# Editing a nanobody against a response regulator domain

The target was a response regulatory domain-containing protein from Bacteroidota, and the sequence used may be just one domain of it.

Target sequence: MKKILIVDDEPNIVMSLEYTFKKNNFEVFIARDGQEALDILKNQLPDIIILDVMMPMVDGYSTLEQIKQEPRLENCKVIFLSAKNKEKDIEKGLSLGANLYITKPFSLKKLVEQAQELLN

Starting nanobody (VHH, 124 residues): EVQLVESGGGLVQPGGSLRLSCAASGRLYGVISAGWYRQAPGKGRELVAGIDLRKGEIGYADSVKGRFTISRDNAKNTLYLQMNSLRPEDTAVYYCAFLTGLGNTGFGIYAMYWGQGTLVTVSS

Folding the sequences together gives this model.
């Protein structure tokens, strides 16, 4: 069973992602900010992380930078999911090591398809 | 799977020149832009030069303006970086990268394809 960590502070997005990924046979972990995500990652090794950029306290870019400093997380796939849609924002996220950058609004169907493709 | 291979790195004296090449071994679909990034030891990756492949607009980091020139050969699917007047602070591993868009349904999905890197050392 594949593991996914969803990091987003918007309750409706988290609920939709959790429901959809559980339906697709993922074990789902949820963090509401970057610090909660890093705390979960101390004890869990997800196959994929959905990471919002715009979060209070520790944003998604800073969270990814910290994730990439951890050798044991080197195989984790990372998808940014973000309202920041300028090319500079997209390039920044991808240059930090994210595998995909998906802008909001987004298709749940396409996101799940892309997540599964990254893990194949 | 597409492979990007950089070449042209090496050891050069301050004031010298190098030309980097980046060849793609397969087809890249949905290419939006291409560029060169560099990473010095202990530092993050920074964009050095980029080209918007749809509009042809070119941009450079302030630290390399007037010294570096990015170019592309569409027929060979090859990206180049001409580096002149090299300085010790240009020492880094240089990566080529292509930004691609995967969605055409009104929702944007983006990925970056990276090369393996080529080392440039500028030293006396």
């Amino acid at each position: 069973m594949k593991k996914i960590l969803i990091v987003d502070d918007e309750p409706n997005i988290v609920m939709s992602l959790e429901y959809t990924f559980k339906k697709n046979n993922f074990e789902v972990f949820i963090a509401r900010d970057g610090q909660e995500a890093l705390d979960i990652l101390k004890n869990q090794l997800p196959d994929i992380i959905i990471l919002d950029v715009m979060m209070p306290m520790v944003d998604g870019y800073s969270t990814l930078e910290q994730i990439k400093q951890e050798p044991r997380l080197e195989n984790c796939k990372v998808i940014f999911l973000s309202a920041k849609n300028k090319e500079k924002d997209i390039e920044k996220g991808l240059s930090l090591g994210a595998n995909l950058y998906i802008t909001k609004p987004f298709s749940l169907k396409k996101l799940v398809e892309q997540a599964q493709e990254l893990l194949n | 799977e597409v492979q990007l291979v950089e070449s042209g790195g090496g050891l050069v004296q301050p004031g010298g020149s190098l030309r980097l090449s980046c060849a793609a071994s397969g087809r890249l679909y949905g290419v939006i832009s291409a560029g060169w990034y560099r990473q010095a030891p202990g530092k993050g990756r920074e964009l050095v030069a980029g080209i918007d492949l749809r509009k042809g607009e070119i941009g450079y980091a302030d630290s390399v303006k007037g010294r570096f020139t990015i170019s592309r050969d569409n027929a060979k699917n090859t990206l180049y970086l001409q580096m002149n007047s090299l300085r010790p602070e240009d020492t880094a591993v240089y990566y080529c990268a292509f930004l691609t868009g995967l969605g055409n349904t009104g929702f944007g999905i983006y990925a970056m394809y990276w090369g393996q890197g080529t080392l440039v050392t500028v030293s006396s």

The site centered on a target helix bearing E87, I90, E91, L94 and S95, and on the neighboring strand from L100 to T103. Loop residues N99 and P105 to S107 flanked that strand, and a second helix supplied K110 and Q114. The starting binder laid its CDR3 along the strand, with framework residues Y37 and W114 resting against target S95. Both chains are numbered sequentially, so binder positions do not follow a standard antibody scheme.

Nothing was measured in a lab: the structures were computed, and each effect was judged from the predicted interface. Every step edited the best design so far, the incumbent, and was compared with it.

Step 1. The first edit was Y110V in CDR3. The binder's tyrosine had packed against target I90, Y101 and T103, while its backbone hydrogen-bonded to that of Y101. The modelled interaction got weaker. Valine kept the backbone bond and touched I90 and L94, but no longer packed on the two strand residues. A short branched side chain probably could not span helix and strand as the ring had. The starting design remained the incumbent.

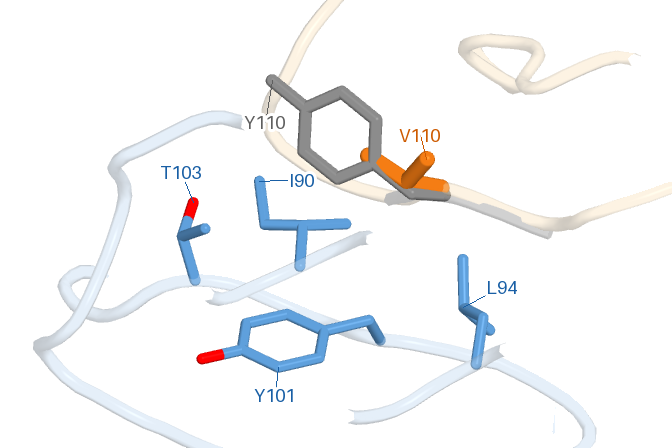
Y110V beside target I90, L94, Y101 and T103, with the old side chain in gray, the new one in orange and target residues in blue. Only one of the repeated predictions is pictured each time, with dashes for its possible hydrogen bonds; the description keeps to bonds found in a majority of the models.

Step 2. S33T/L99F changed one residue in CDR1 and one in CDR3. Both had contacted target E87, the serine through a hydrogen bond and the leucine through packing. This pair strengthened the modelled interaction and was carried forward. T33 now packed on and hydrogen-bonded to target E91, while F99 lay across E87, I90, E91 and L94. Binder R54 gained a salt bridge to E87, M112 shifted from E91 to S95, and Y110 stopped packing on target Y101. A flat ring plausibly suited the helix's hydrophobic residues and the carbon stems of its glutamates, though the two edits shared the credit.

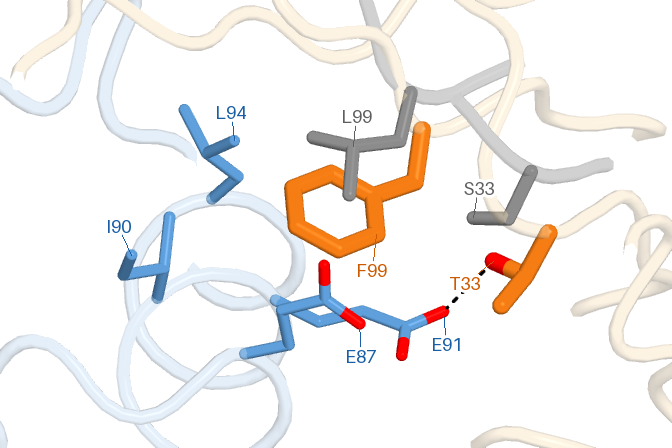
S33T/L99F with target E87, I90, E91 and L94.

Step 3. F99K/I109V replaced the ring on the helix and trimmed a CDR3 isoleucine that had packed on target I102 and Q114. The modelled interaction became far weaker, and the pair was dropped. K99 formed a salt bridge with E87 and touched L94, but gave up I90 and E91. V109 kept both of its partners and added target K110. Although binder Y37 found a hydrogen bond to E91, T33 lost that residue and binder I32 lost its packing on E87. The new charge pair seemingly could not replace the broad packing on the helix, but neither edit was tested alone.

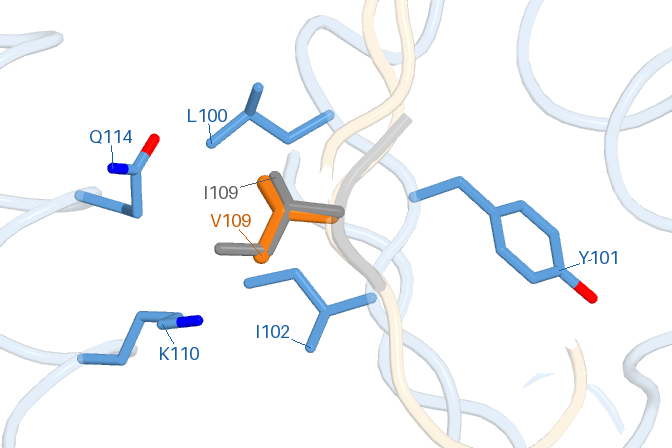
I109V with target L100, Y101, I102, K110 and Q114.

Step 4. F99N changed only the phenylalanine that covered target E87, I90, E91 and L94. The result was a much weaker modelled interaction. Asparagine merely grazed I90, E91 and L94, and the return of binder Y110's packing on target Y101 did not compensate. This single edit showed how much the prediction relied on position 99, probably because a small polar group left the hydrophobic patch poorly covered.

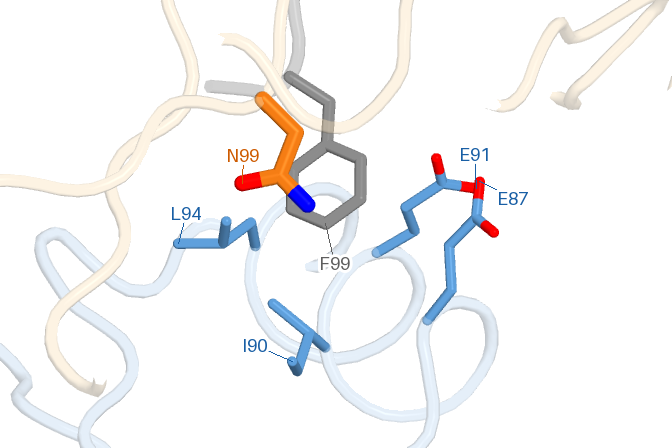
F99N with target E87, I90, E91 and L94.

Step 5. F99Y/G106Y added a hydroxyl to the same helix-facing ring and replaced a CDR3 glycine that had no steady target contact. Together they weakened the modelled interaction, so neither was kept. Y99 still packed on I90, E91 and L94, but both it and binder I32 lost touch with E87. Y106 only brushed target K110. The hydroxyl may have fitted badly, or the loop may have needed its flexible glycine.

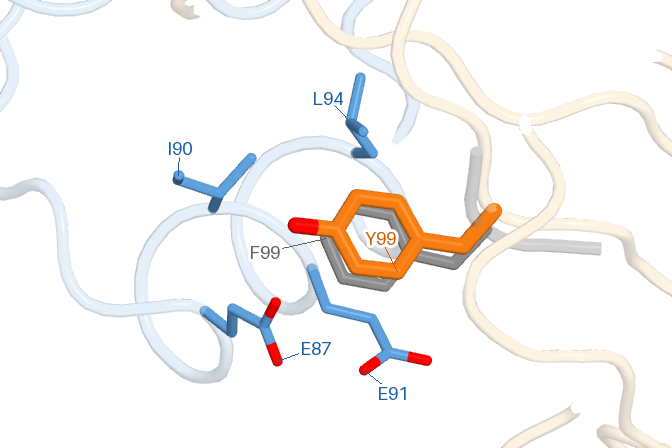
F99Y with target E87, I90, E91 and L94.

Step 6. I109L/Y110K altered two neighbors along the target strand. The isoleucine had packed on target I102 and Q114, and the tyrosine on I90 and T103, with its backbone bonded to Y101. The modelled interaction weakened sharply, leaving no reliable pose from which to read contacts. Putting a charge beside hydrophobic I90 was a plausible cause, although the different branching of leucine could also have mattered.

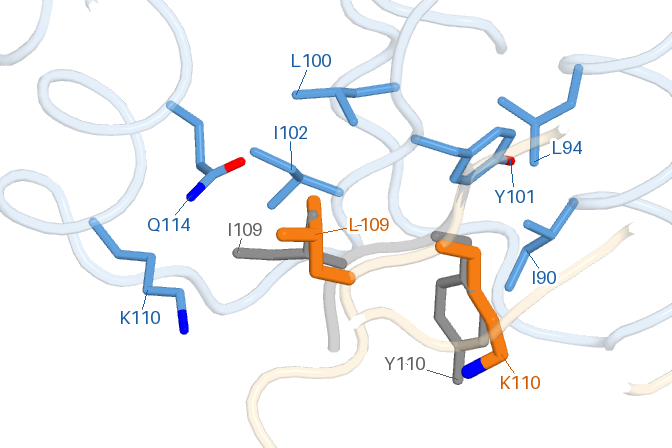
I109L/Y110K with target I90, L94, L100, Y101, I102, K110 and Q114.

Step 7. Next came L102R/G108I, both in CDR3. The leucine had only skimmed target L100, whereas the glycine had made a backbone-to-backbone hydrogen bond with T103. The modelled interaction stayed about the same, and the incumbent stood. R102 found no lasting partner, and I108 lost the bond, lightly touching target Y101, I102 and T103 instead. Binder F107 picked up target I102 and K110, binder Y110 regained Y101, and I109 let go of I102. The loop appeared to have traded one set of contacts for a comparable one.

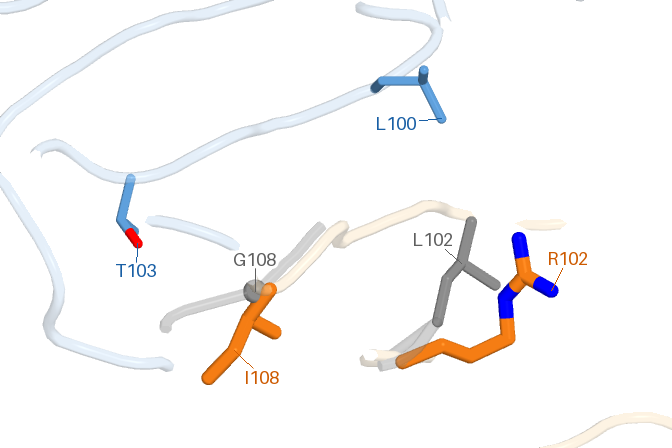
L102R/G108I with target L100 and T103.

Step 8. F99W put a larger aromatic where phenylalanine had packed on target E87, I90, E91 and L94. It made the modelled interaction far weaker. Tryptophan retained E87, I90 and L94 but missed E91. As in step 3, binder T33 lost E91 and I32 lost E87, while Y37 gained a hydrogen bond to E91. The bulkier ring probably disturbed the fit of CDR1 against the helix, suggesting that this spot called for a particular size and shape.

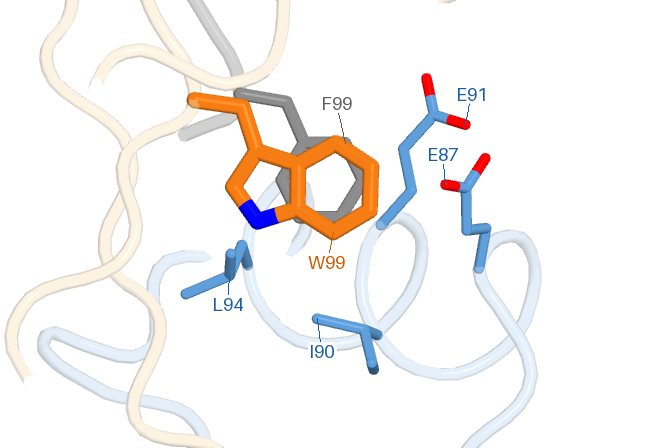
F99W with target E87, I90, E91 and L94.

Step 9. I32L/F99D/I109L changed three packing residues at once. Binder I32 had rested on target E87, F99 on the helix from E87 to L94, and I109 on I102 and Q114. A far weaker modelled interaction followed, with no trustworthy placement of the binder. Aspartate would have removed the ring and put a negative charge near two glutamates, making it the likeliest culprit, but the two leucines could not be cleared.

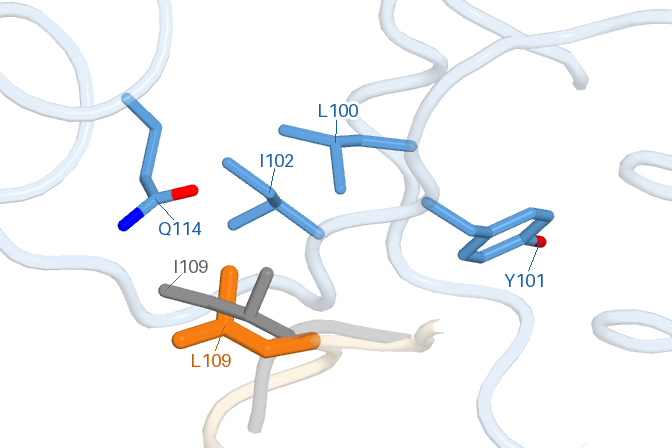
I109L, with the variant laid onto the earlier design's pose, beside target L100, Y101, I102 and Q114.

Step 10. G101R gave a long, charged side chain to a CDR3 position that had no consistent contact with the target. The modelled interaction got stronger, and this variant became the incumbent. The arginine made no steady target contact either, so the contacts did not explain the gain. Replacing glycine might have restricted the loop's shape, but that was only a guess.

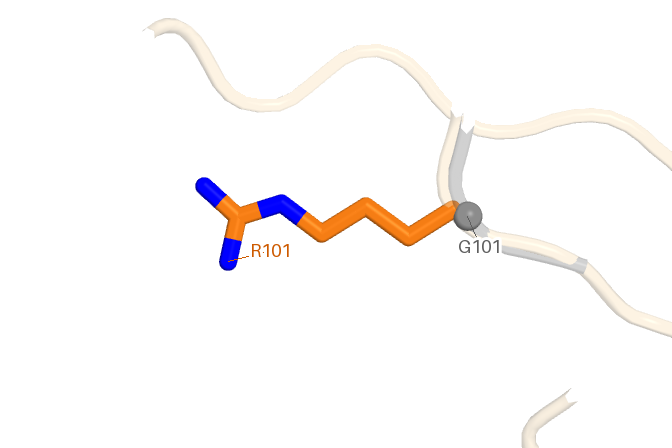
G101R, with no target residue close enough to be drawn.

Step 11. Y110T replaced the binder tyrosine, which in this incumbent packed on target I90 and paired backbones with Y101. The modelled interaction came out much weaker. Threonine kept both contacts and even added a hydrogen bond to the backbone of Y101, but binder F107 lost its packing on target F106 and S107. Taken with the valine in step 1, this suggested that the ring's bulk helped to seat CDR3, a job an extra hydrogen bond could not do.

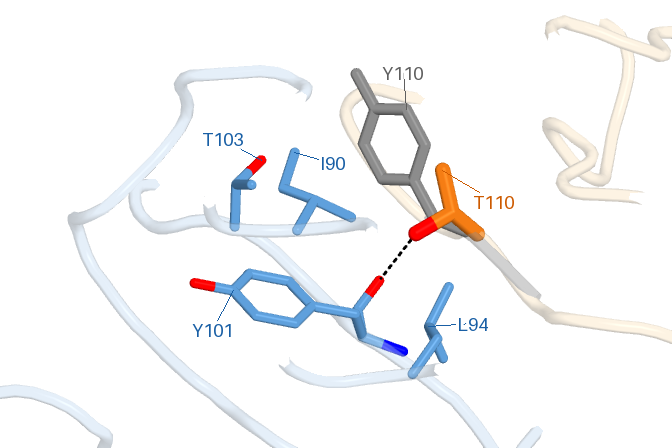
Y110T with target I90, L94, Y101 and T103.

Step 12. L102F enlarged a CDR3 leucine that made only glancing contact with target L100 and Q114. The strength of the modelled interaction was essentially unchanged, and leucine stayed. Phenylalanine did pack on both residues, but to no apparent benefit. Since arginine had also been tolerated in step 7, this position probably lay at a forgiving edge of the interface.

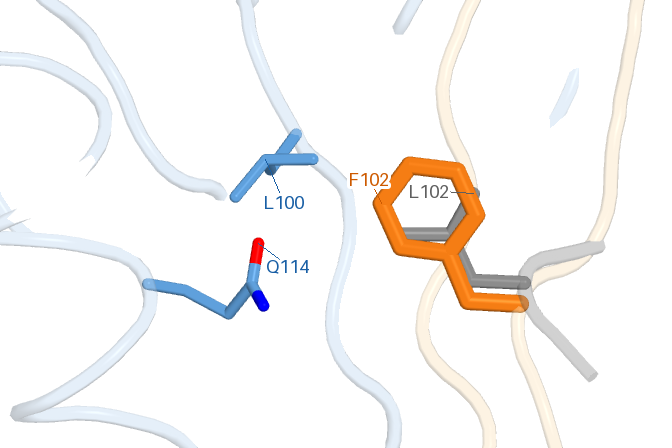
L102F with target L100 and Q114.

Step 13. F107S/I109W/M112Y reworked three CDR3 contacts. F107 had packed on target P105, F106 and S107, I109 on I102, and M112 on L94 and S95. The modelled interaction was greatly weakened, and the prediction settled on no dependable pose. Serine may have left the target loop uncovered while the two larger rings crowded the strand and helix, but the blame could not be divided.

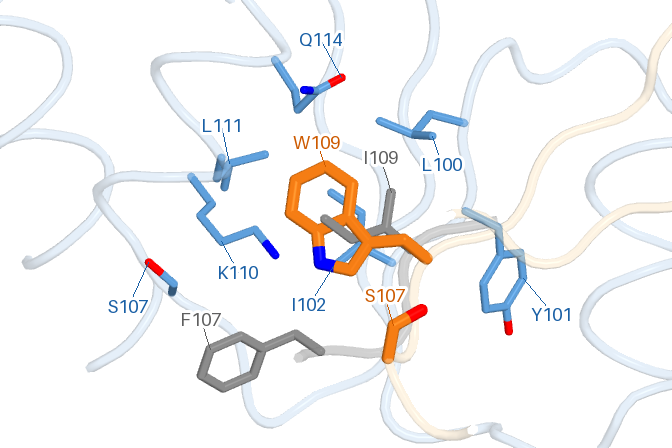
F107S and I109W with target L100, Y101, I102, S107, K110, L111 and Q114.

Step 14. T33P replaced the CDR1 threonine that packed on and hydrogen-bonded to target E91. This left the modelled interaction far weaker. Proline had no steady contact, binder I32 and F99 both lost E87, and binder D52 ended up near that like-charged glutamate. Proline lacks a hydrogen bond donor and constrains the backbone, so it likely both removed the link to E91 and shifted its neighbors.

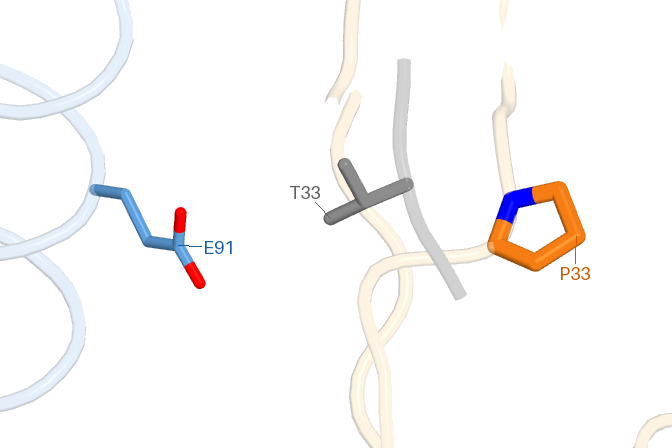
T33P with target E91.

Step 15. L53T/K55T/A111T introduced two threonines in CDR2 and one in CDR3. Binder L53 and K55 had no regular target partners, and A111 had lightly touched target L94, N99 and L100. With these edits the modelled interaction grew stronger, and all three were kept. T53 and T55 still made no steady contact, while T111 hydrogen-bonded to the backbone of target N99. That bond, extending the attachment along the strand, was the most visible explanation, though indirect effects from CDR2 remained possible.

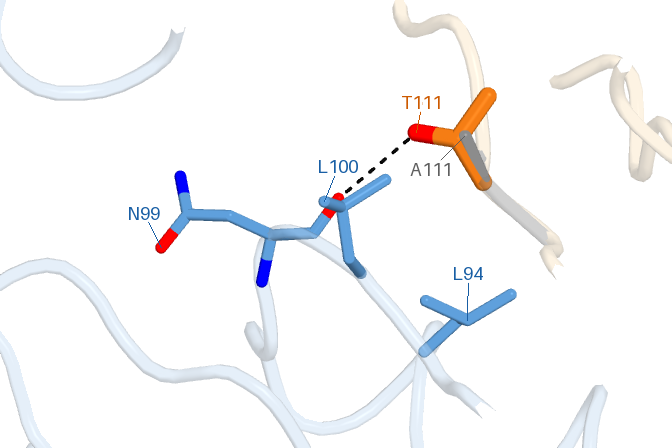
A111T with target L94, N99 and L100.

The best design was the one from step 15, carrying S33T/L53T/K55T/L99F/G101R/A111T. Its predicted interface was confident, and its modelled interaction was far stronger than that of the starting nanobody.

Final sequence: EVQLVESGGGLVQPGGSLRLSCAASGRLYGVITAGWYRQAPGKGRELVAGIDTRTGEIGYADSVKGRFTISRDNAKNTLYLQMNSLRPEDTAVYYCAFFTRLGNTGFGIYTMYWGQGTLVTVSS

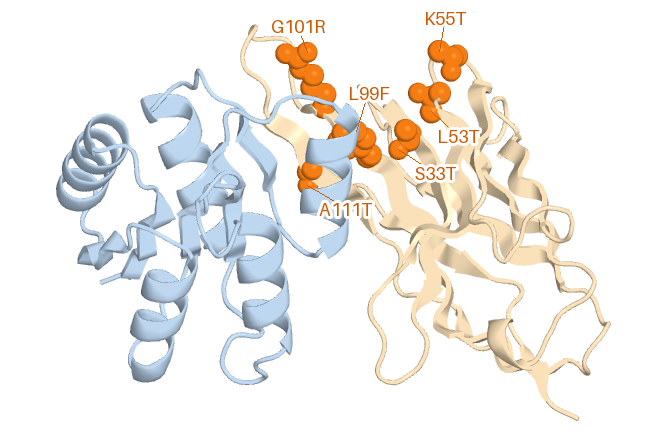
The whole final complex, with the target in pale blue, the binder in pale orange and side chains that differ from the start as orange spheres.

On the target helix, the predictions favored phenylalanine at binder position 99, covering E87, I90, E91 and L94. Asparagine and tryptophan each did much worse alone, and no combination containing lysine, aspartate or tyrosine there held up. Around the ring, the favored design had I32 and R54 meeting target E87, a small hydrogen bond donor at 33 for E91, and Y37, M112 and W114 packing on S95.

Along the strand, the predictions favored the large ring of binder Y110 against I90, with its backbone paired to target Y101. Binder F107 and I109 supplied nonpolar packing on the target's P105 loop and I102, though neither was edited alone. T111 and R101 both came with predicted gains, the first in company and the second without a clear cause, while binder positions 102 and 108 appeared tolerant. The changes to avoid were proline at 33, small side chains at 110, and trading the fitted rings at 99 or 110 for charged or small polar groups, even when these offered a new salt bridge or hydrogen bond.